Client: The target is CheW, a chemotaxis coupling protein, from Sphaerotilaceae, and the binder is a nanobody.
Target sequence: MRQMLRLAAAGESLLVPIEAVHEILEVGALTVIPRSPALLRGVMNLRGAVVPVIDLAARFGMAPTQIERRSAIVVVGLEGDAERERLTAGMLVDSVFEVLEVRADQLEPVPTLGVRIPAGLVLGMVNLPGGYSAVLNLEQILHPEQLCELIGAAQAD
Starting nanobody: QVQLVESGGGLVQAGGSLRLSCVVSGSVSNILGMGWYRQAPGKQRELVAAIYFGGSTKYVDSVKGRFTISKDNAKKTVYLQMNSLKPEDTADYFCNLIAVSGGVLNVWGQGTQVTVSS

Co-folded model of the target and the binder:
């Protein structure tokens, strides 16, 4: 039994494990990194720390998020291969909804057809009363190698 | 303030080995990756090897199978094991760190010279 936060991006219903969620924020001012890819929407100041913000729709290869009143930044954390290796990032999403309980036997494989999200970004599908929701692969969503290379290239000048 | 301190460079004969070390001093969070670059006289600086958050690695083709990048998170140290060295590996080797910590950080060390004699 696992608690998941339900959210929406690019017209898709999505789930992330609640233990990865640090907080949920209204969209404030973002500082754009010049020449960064669309998936890196910018950086924000979170209580004195600078946190990168990934545009989840852009990460899916879809039109970038149009920020509206329901838009939110879901701050998530990843643990590395050692206890002290951590990564914190924001995900810009269209909406955030409720926390649900999901059993392990509710997780189904990602189908070949009918899902617009690249399969590598999804761990599986869950059938909920309102339809299927995709469980995100947060490590692939954040993609630290890609961000590292893009930030390094942008800062070379 | 974050600093990178390289060591392990020197003079070695072709076919030999060296191990470079890069120690991260200071407090830093949200490290996306670290890497080794090199610059030979008259050439542009090039990536040699990188290691990223979560442990994945990348190498330039000319060093694949000969060089190995690794990290020790407890010691805040990144290593470059260089085997089967060739005169073409002669260069100044620089450690690099990229993080989002108190700002966007792109930090370079001062470099360590590697000279491979034939």
């Amino acid at each position: 039994m696992r608690q998941m936060l339900r959210l929406a991006a690019a017209g898709e219903s999505l789930l992330v494990p609640i233990e990865a969620v640090h907080e949920i924020l209204e969209v404030g001012a973002l500082t754009v990194i010049p020449r960064s890819p669309a998936l890196l929407r910018g950086v924000m100041n979170l209580r004195g720390a600078v946190v990168p913000v990934i545009d989840l729709a852009a990460r899916f290869g879809m039109a970038p998020t149009q920020i509206e009143r329901r838009s939110a930044i879901v701050v998530v954390g990843l643990e590395g291969d050692a206890e002290r290796e951590r990564l914190t990032a924001g995900m810009l999403v269209d909406s955030v909804f409720e926390v649900l309980e999901v059993r392990a036997d509710q997780l189904e494989p990602v189908p070949t057809l009918g899902v617009r999200i690249p399969a590598g970004l999804v761990l599986g599908m869950v059938n909920l009363p309102g339809g299927y929701s995709a469980v995100l692969n947060l490590e692939q969503i954040l993609h630290p190698e890609q961000l590292c290379e893009l930030i390094g290239a942008a800062q070379a000048d | 303030q974050v600093q990178l301190v390289e060591s392990g460079g020197g003079l070695v004969q072709a076919g030999g080995s060296l191990r470079l070390s890069c120690v991260v001093s200071g407090s830093v969070s949200n490290i996306l990756g670290m890497g080794w670059y090199r610059q030979a006289p008259g050439k542009q600086r090039e990536l040699v090897a990188a290691i990223y958050f979560g442990g994945s690695t990348k190498y330039v083709d000319s060093v694949k199978g000969r060089f190995t990048i690794s990290k020790d998170n407890a010691k805040k140290t990144v290593y470059l094991q260089m085997n089967s060295l060739k005169p073409e590996d002669t260069a100044d080797y620089f450690c690099n760190l990229i993080a989002v910590s108190g700002g966007v950080l792109n930090v370079w060390g001062q470099g360590t010279q590697v000279t491979v004699s034939s």
What is the site like?

Consultant: It spans a helix near the target's C-terminus and neighboring strands and loops, mixing hydrophobic residues (L87, L147, I151) with acidic ones (E85, E145, E149). Numbering runs sequentially along each chain, without an antibody scheme. All structures and binding effects here are computed, not measured.

Client: Round one is S56R/K58Y in the binder's CDR2. S56 grazes target E145, and K58 forms a salt bridge with target E149.

Consultant: The pair is predicted to diminish binding sharply, and no reliable pose emerges. Losing the salt bridge is a plausible cause, though the edits are not separated.

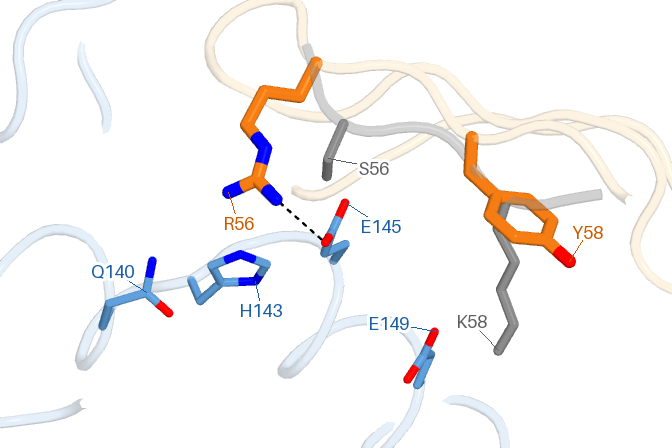
S56R/K58Y near target H143, E145 and E149, with old side chains gray, new ones orange and target residues blue. The close-ups each come from a single predicted structure, whose polar contacts are dashed; only those that persist from model to model count as bonds in the text.

Client: What about Y52N/V104T? Binder Y52 lies against target E145 and C148 and hydrogen-bonds to E149; binder V104 contacts target I33 and Q155.

Consultant: Predicted binding diminishes greatly, with the pose uncertain. Both replacements are more polar, and asparagine probably cannot cover the helix as the ring does.

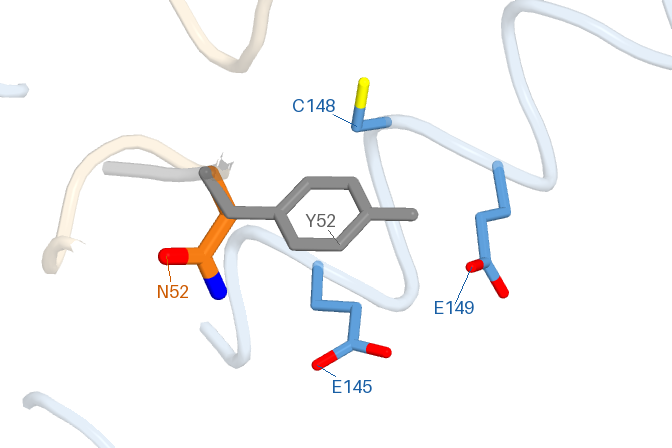
Y52N, overlaid on the earlier pose, with target E145, C148 and E149.

Client: In CDR3, S101 has no lasting contact and G102 brushes target V50. How does S101D/G102N fare?

Consultant: It is predicted to leave binding about unchanged. D101 stays free and N102 only skims target G48 and V50, so this loop tip seems tolerant.

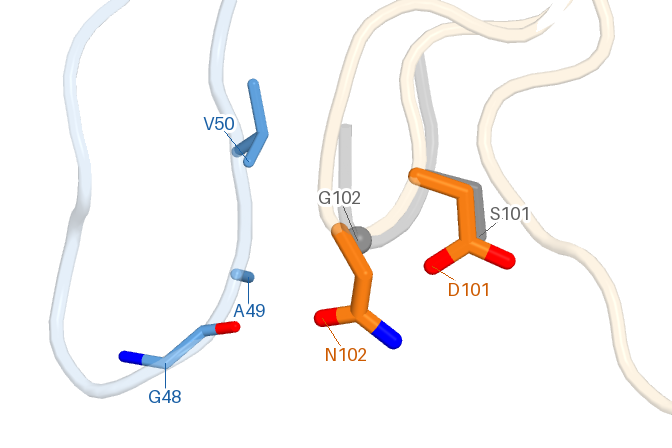
S101D/G102N beside target G48, A49 and V50.

Client: And N30D in CDR1? N30 rests on target L87 and hydrogen-bonds to the backbone of T88.

Consultant: That is predicted to diminish binding. D30 keeps only faint contact with target R86, L87 and T88, and other contacts rearrange. Aspartate lacks the amide's hydrogen-bond donor, which may explain the lost backbone bond.

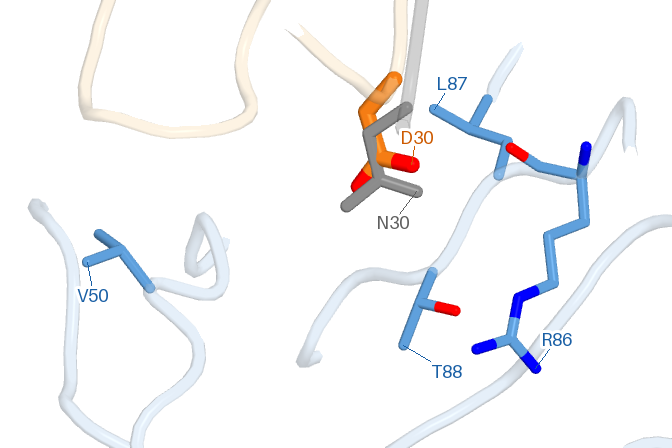
N30D with target R86, L87 and T88.

Client: L32P? Binder L32 nestles among target L87, P144, L147 and C148.

Consultant: It is predicted to diminish binding severely, leaving no dependable pose. Proline probably underfills this hydrophobic patch and may distort CDR1.

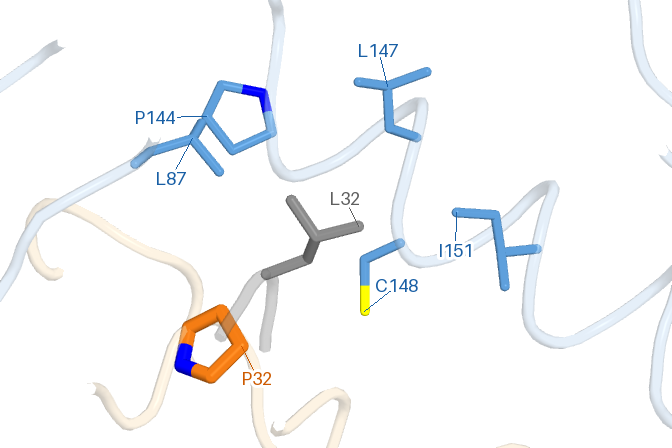
L32P, overlaid on the earlier pose, with target L87, P144, L147 and C148.

Client: N106D changes a CDR3 residue that leans on target Q155.

Consultant: Binding is predicted to diminish steeply, and the placement becomes unreliable. Added negative charge may suit this acidic target poorly, but that modest contact hardly explains so large an effect.

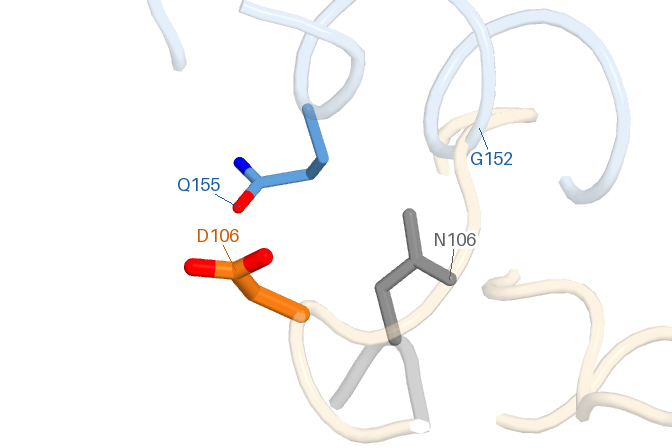
N106D, overlaid on the earlier pose, with target G152 and Q155.

Client: What of S56R/I98V? Binder S56 grazes target E145, while binder I98 sits on target C148 and I151.

Consultant: Predicted binding holds roughly level. R56 makes a salt bridge with E145, and V98 keeps isoleucine's partners. Arginine is evidently tolerated at 56, which points suspicion at K58Y in round one.

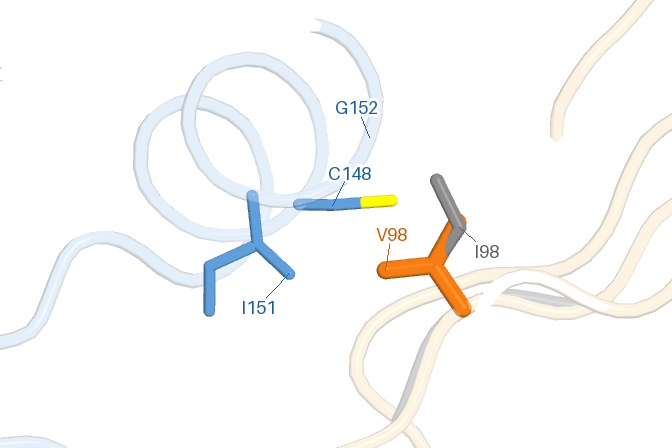
I98V against target C148, I151 and G152.

Client: Now F53G/G54D. Binder F53 is cradled by target L78, E79, G80, E85, R86, L87 and P144, and G54's backbone hydrogen-bonds to E85.

Consultant: Together they are predicted to diminish binding. G53 makes a backbone bond to E85 and D54 meets P144, but the ring's packing is gone, and binder N30 and L32 lose L87. An emptied pocket is the likely cost, though D54 may contribute.

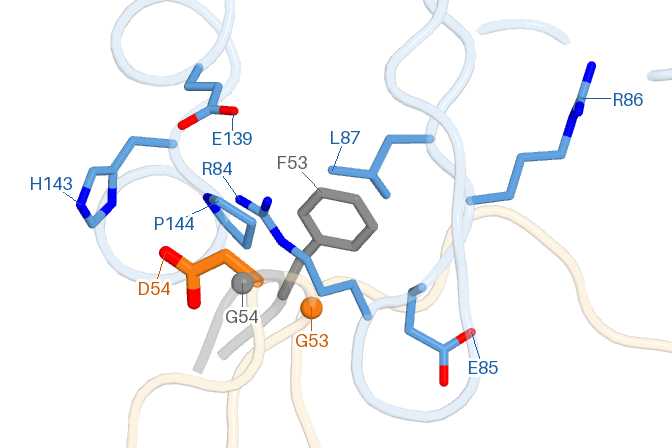
F53G/G54D with target E85, R86, L87 and P144.

Client: L32A/K58R alters the leucine in the target's L87 patch and the lysine paired with target E149.

Consultant: These are predicted to diminish binding heavily, with no trustworthy pose. Arginine retains the charge, so I suspect the small alanine more, without being able to isolate it.

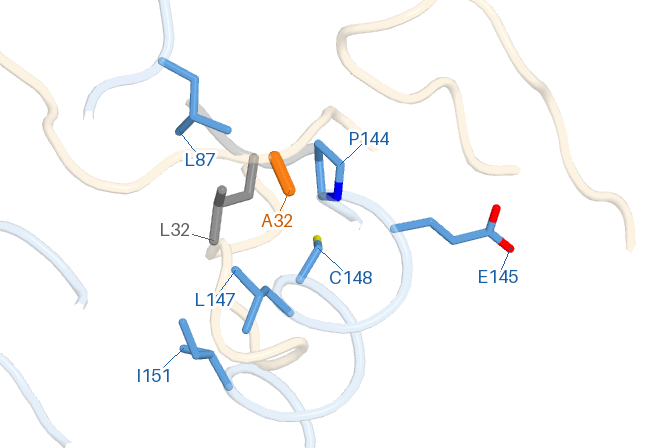
L32A, overlaid on the earlier pose, with target L87, P144, L147 and C148.

Client: How about V100L/G102N? Binder V100 touches target P52, and G102 brushes target V50.

Consultant: This pair is predicted to boost binding, so it replaces the starting design as the current lead. L100 reaches target L40 as well as P52, while N102 still only skims V50. Binder Y52 trades its E149 hydrogen bond for contact with P144, and V104 moves from Q155 to I151. Leucine's longer hydrophobic reach probably helps, but it is not tested alone.

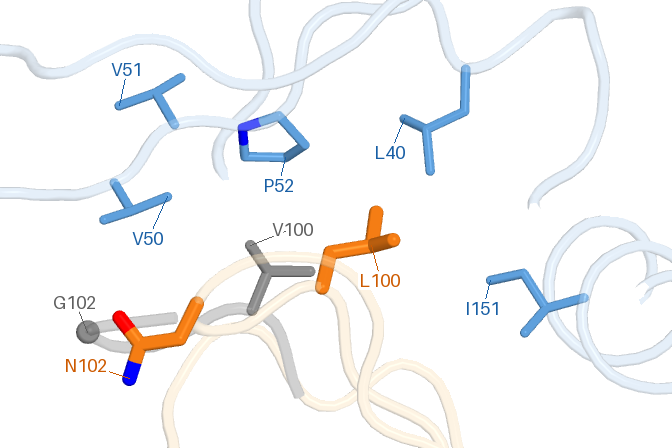
V100L/G102N with target L40, V50 and P52.

Client: And S56R by itself? In the current lead, S56 has no consistent target contact.

Consultant: Here it is predicted to boost binding, and it joins the current lead. R56 only brushes target H143, so direct contacts explain little; attraction to the nearby glutamates is possible.

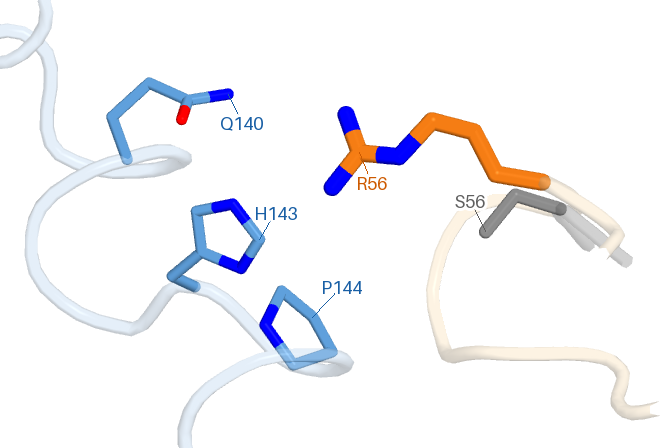
S56R near target Q140, H143 and P144.

Client: Next is I98K/A99S. Binder I98 sits on target C148 and I151, and A99 makes no regular contact.

Consultant: Binding is predicted to get a boost, and both edits carry forward. K98 keeps the same partners, presumably through its hydrocarbon stem, and S99 grazes I151. Binder L32 loses P144 and L100 loses L40, so the contacts do not account for the gain.

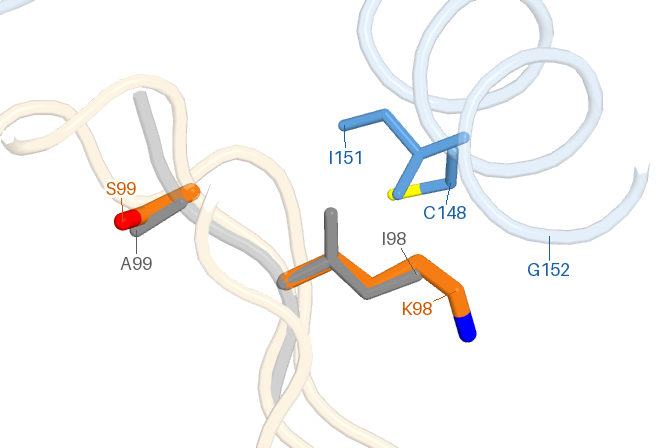
I98K/A99S with target C148, I151 and G152.

Client: Y52R? That binder tyrosine now covers target P144, E145 and C148.

Consultant: Expect it to diminish binding greatly. R52 forms a salt bridge with E145 but gives up P144 and C148, suggesting that the ring's coverage outweighs another charge pair.

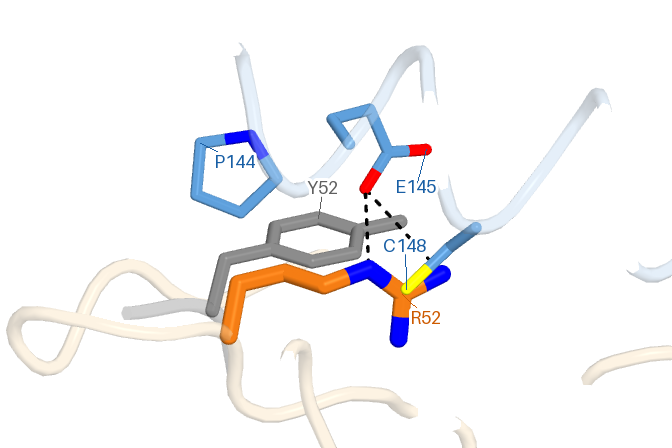
Y52R with target P144, E145 and C148.

Client: S99Y replaces the binder serine that grazes target I151.

Consultant: It is predicted to diminish binding. Y99 finds no stable partner and the pose shifts: despite new contacts elsewhere, binder Y52 loses C148 and K98 loses I151. The bulk may disturb how CDR3 sits.

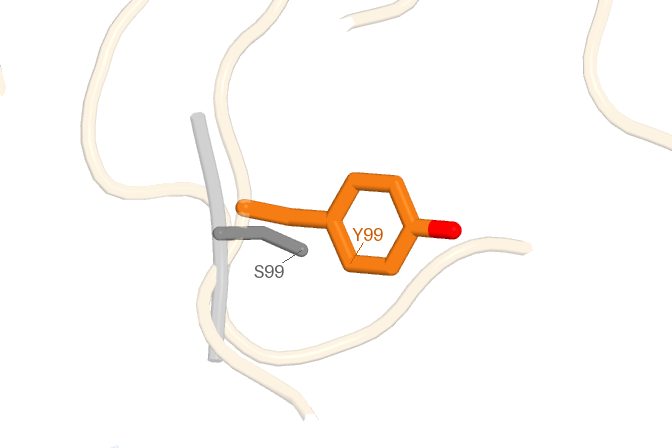
S99Y, with no target residue close enough to draw.

Client: What about L32V/G54L? Binder L32 contacts target L87, L147 and C148, and G54 lightly touches target D81 and E85.

Consultant: The combination is predicted to diminish binding substantially. Yet V32 keeps those partners and adds P144, while L54 meets target E139 and P144. The contacts give no clear reason; valine may fit less snugly, or the CDR2 turn may need glycine.

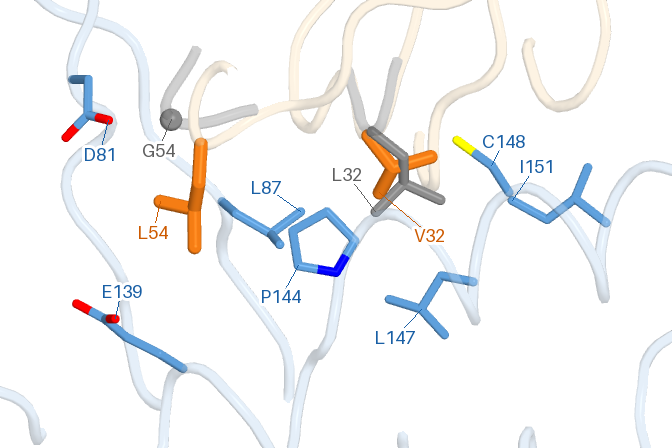
L32V/G54L with target L87, E139, P144, L147 and C148.

Client: G33Q adds a side chain where the binder just brushes target C148.

Consultant: Predicted binding diminishes drastically. Q33 presses on C148, and although binder L32 and G54 regain contacts, K98 loses I151. There may be little room for a side chain here.

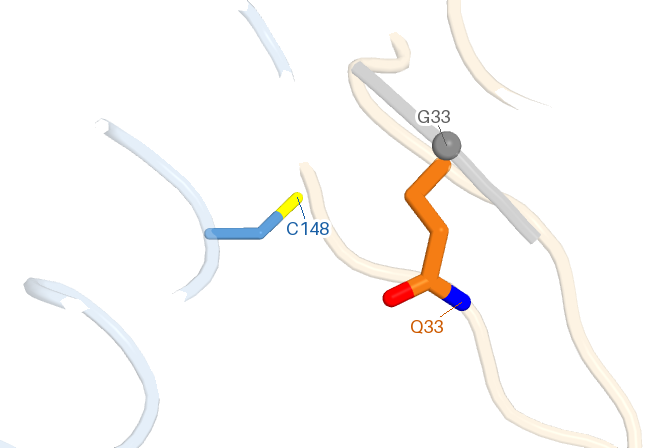
G33Q beside target C148.

Client: And G33S/L100Y? Binder G33 brushes target C148, and L100 rests on target P52.

Consultant: They are predicted to diminish binding by a wide margin. S33 still only skims C148, while Y100 spreads over target L39, L40, P52, I54, L147 and I151. Broader contact need not mean a better fit. Given G33Q, serine is suspect, but the tyrosine could also be responsible.

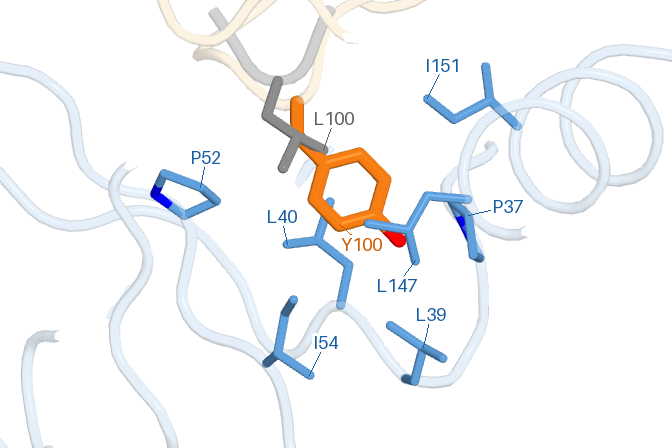
L100Y among target L39, L40, P52, I54, L147 and I151.

Client: Which design comes out best overall?

Consultant: The current lead, carrying S56R/I98K/A99S/V100L/G102N. It is predicted to bind far better than the start, with a confidently modelled interface. In that final model, binder R56 does form a salt bridge with target E145.
Final nanobody: QVQLVESGGGLVQAGGSLRLSCVVSGSVSNILGMGWYRQAPGKQRELVAAIYFGGRTKYVDSVKGRFTISKDNAKKTVYLQMNSLKPEDTADYFCNLKSLSNGVLNVWGQGTQVTVSS

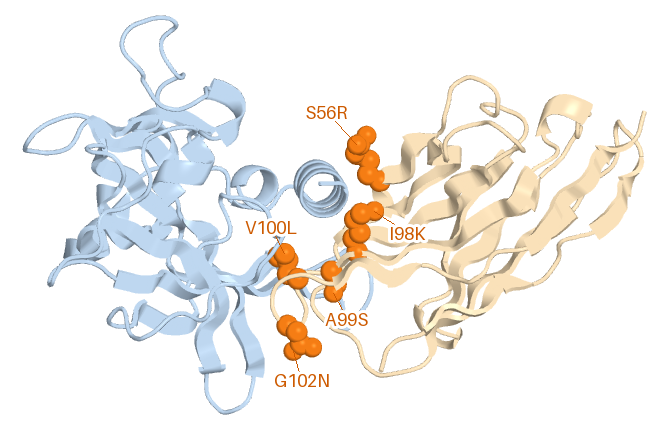
The final complex, target pale blue and binder pale orange, with side chains that differ from the start as orange spheres.

Client: So what does this target want from a binder?

Consultant: The predictions favor a hydrophobic center with positive charge around it. In the binder, that means leucine at 32 against target L87, L147 and C148, tyrosine at 52 on the helix, and phenylalanine at 53 between target L78, L87 and P144. Binder N30 bonds to the target's T88 backbone, and N106 meets Q155. Binder R56, K58 and K71 face the target's glutamates E145, E149 and E85. CDR3 does best with lysine at 98 over C148 and I151, a small residue at 99 and leucine at 100 on P52, though those gains come from paired edits.

The predictions disfavor aspartate at binder 30 or 106, proline at 32, losing the ring at 52, bulk at 99 and side chains at 33. Shrinking L32 or F53, or replacing G54 or K58, also looks risky, on evidence from combined edits only.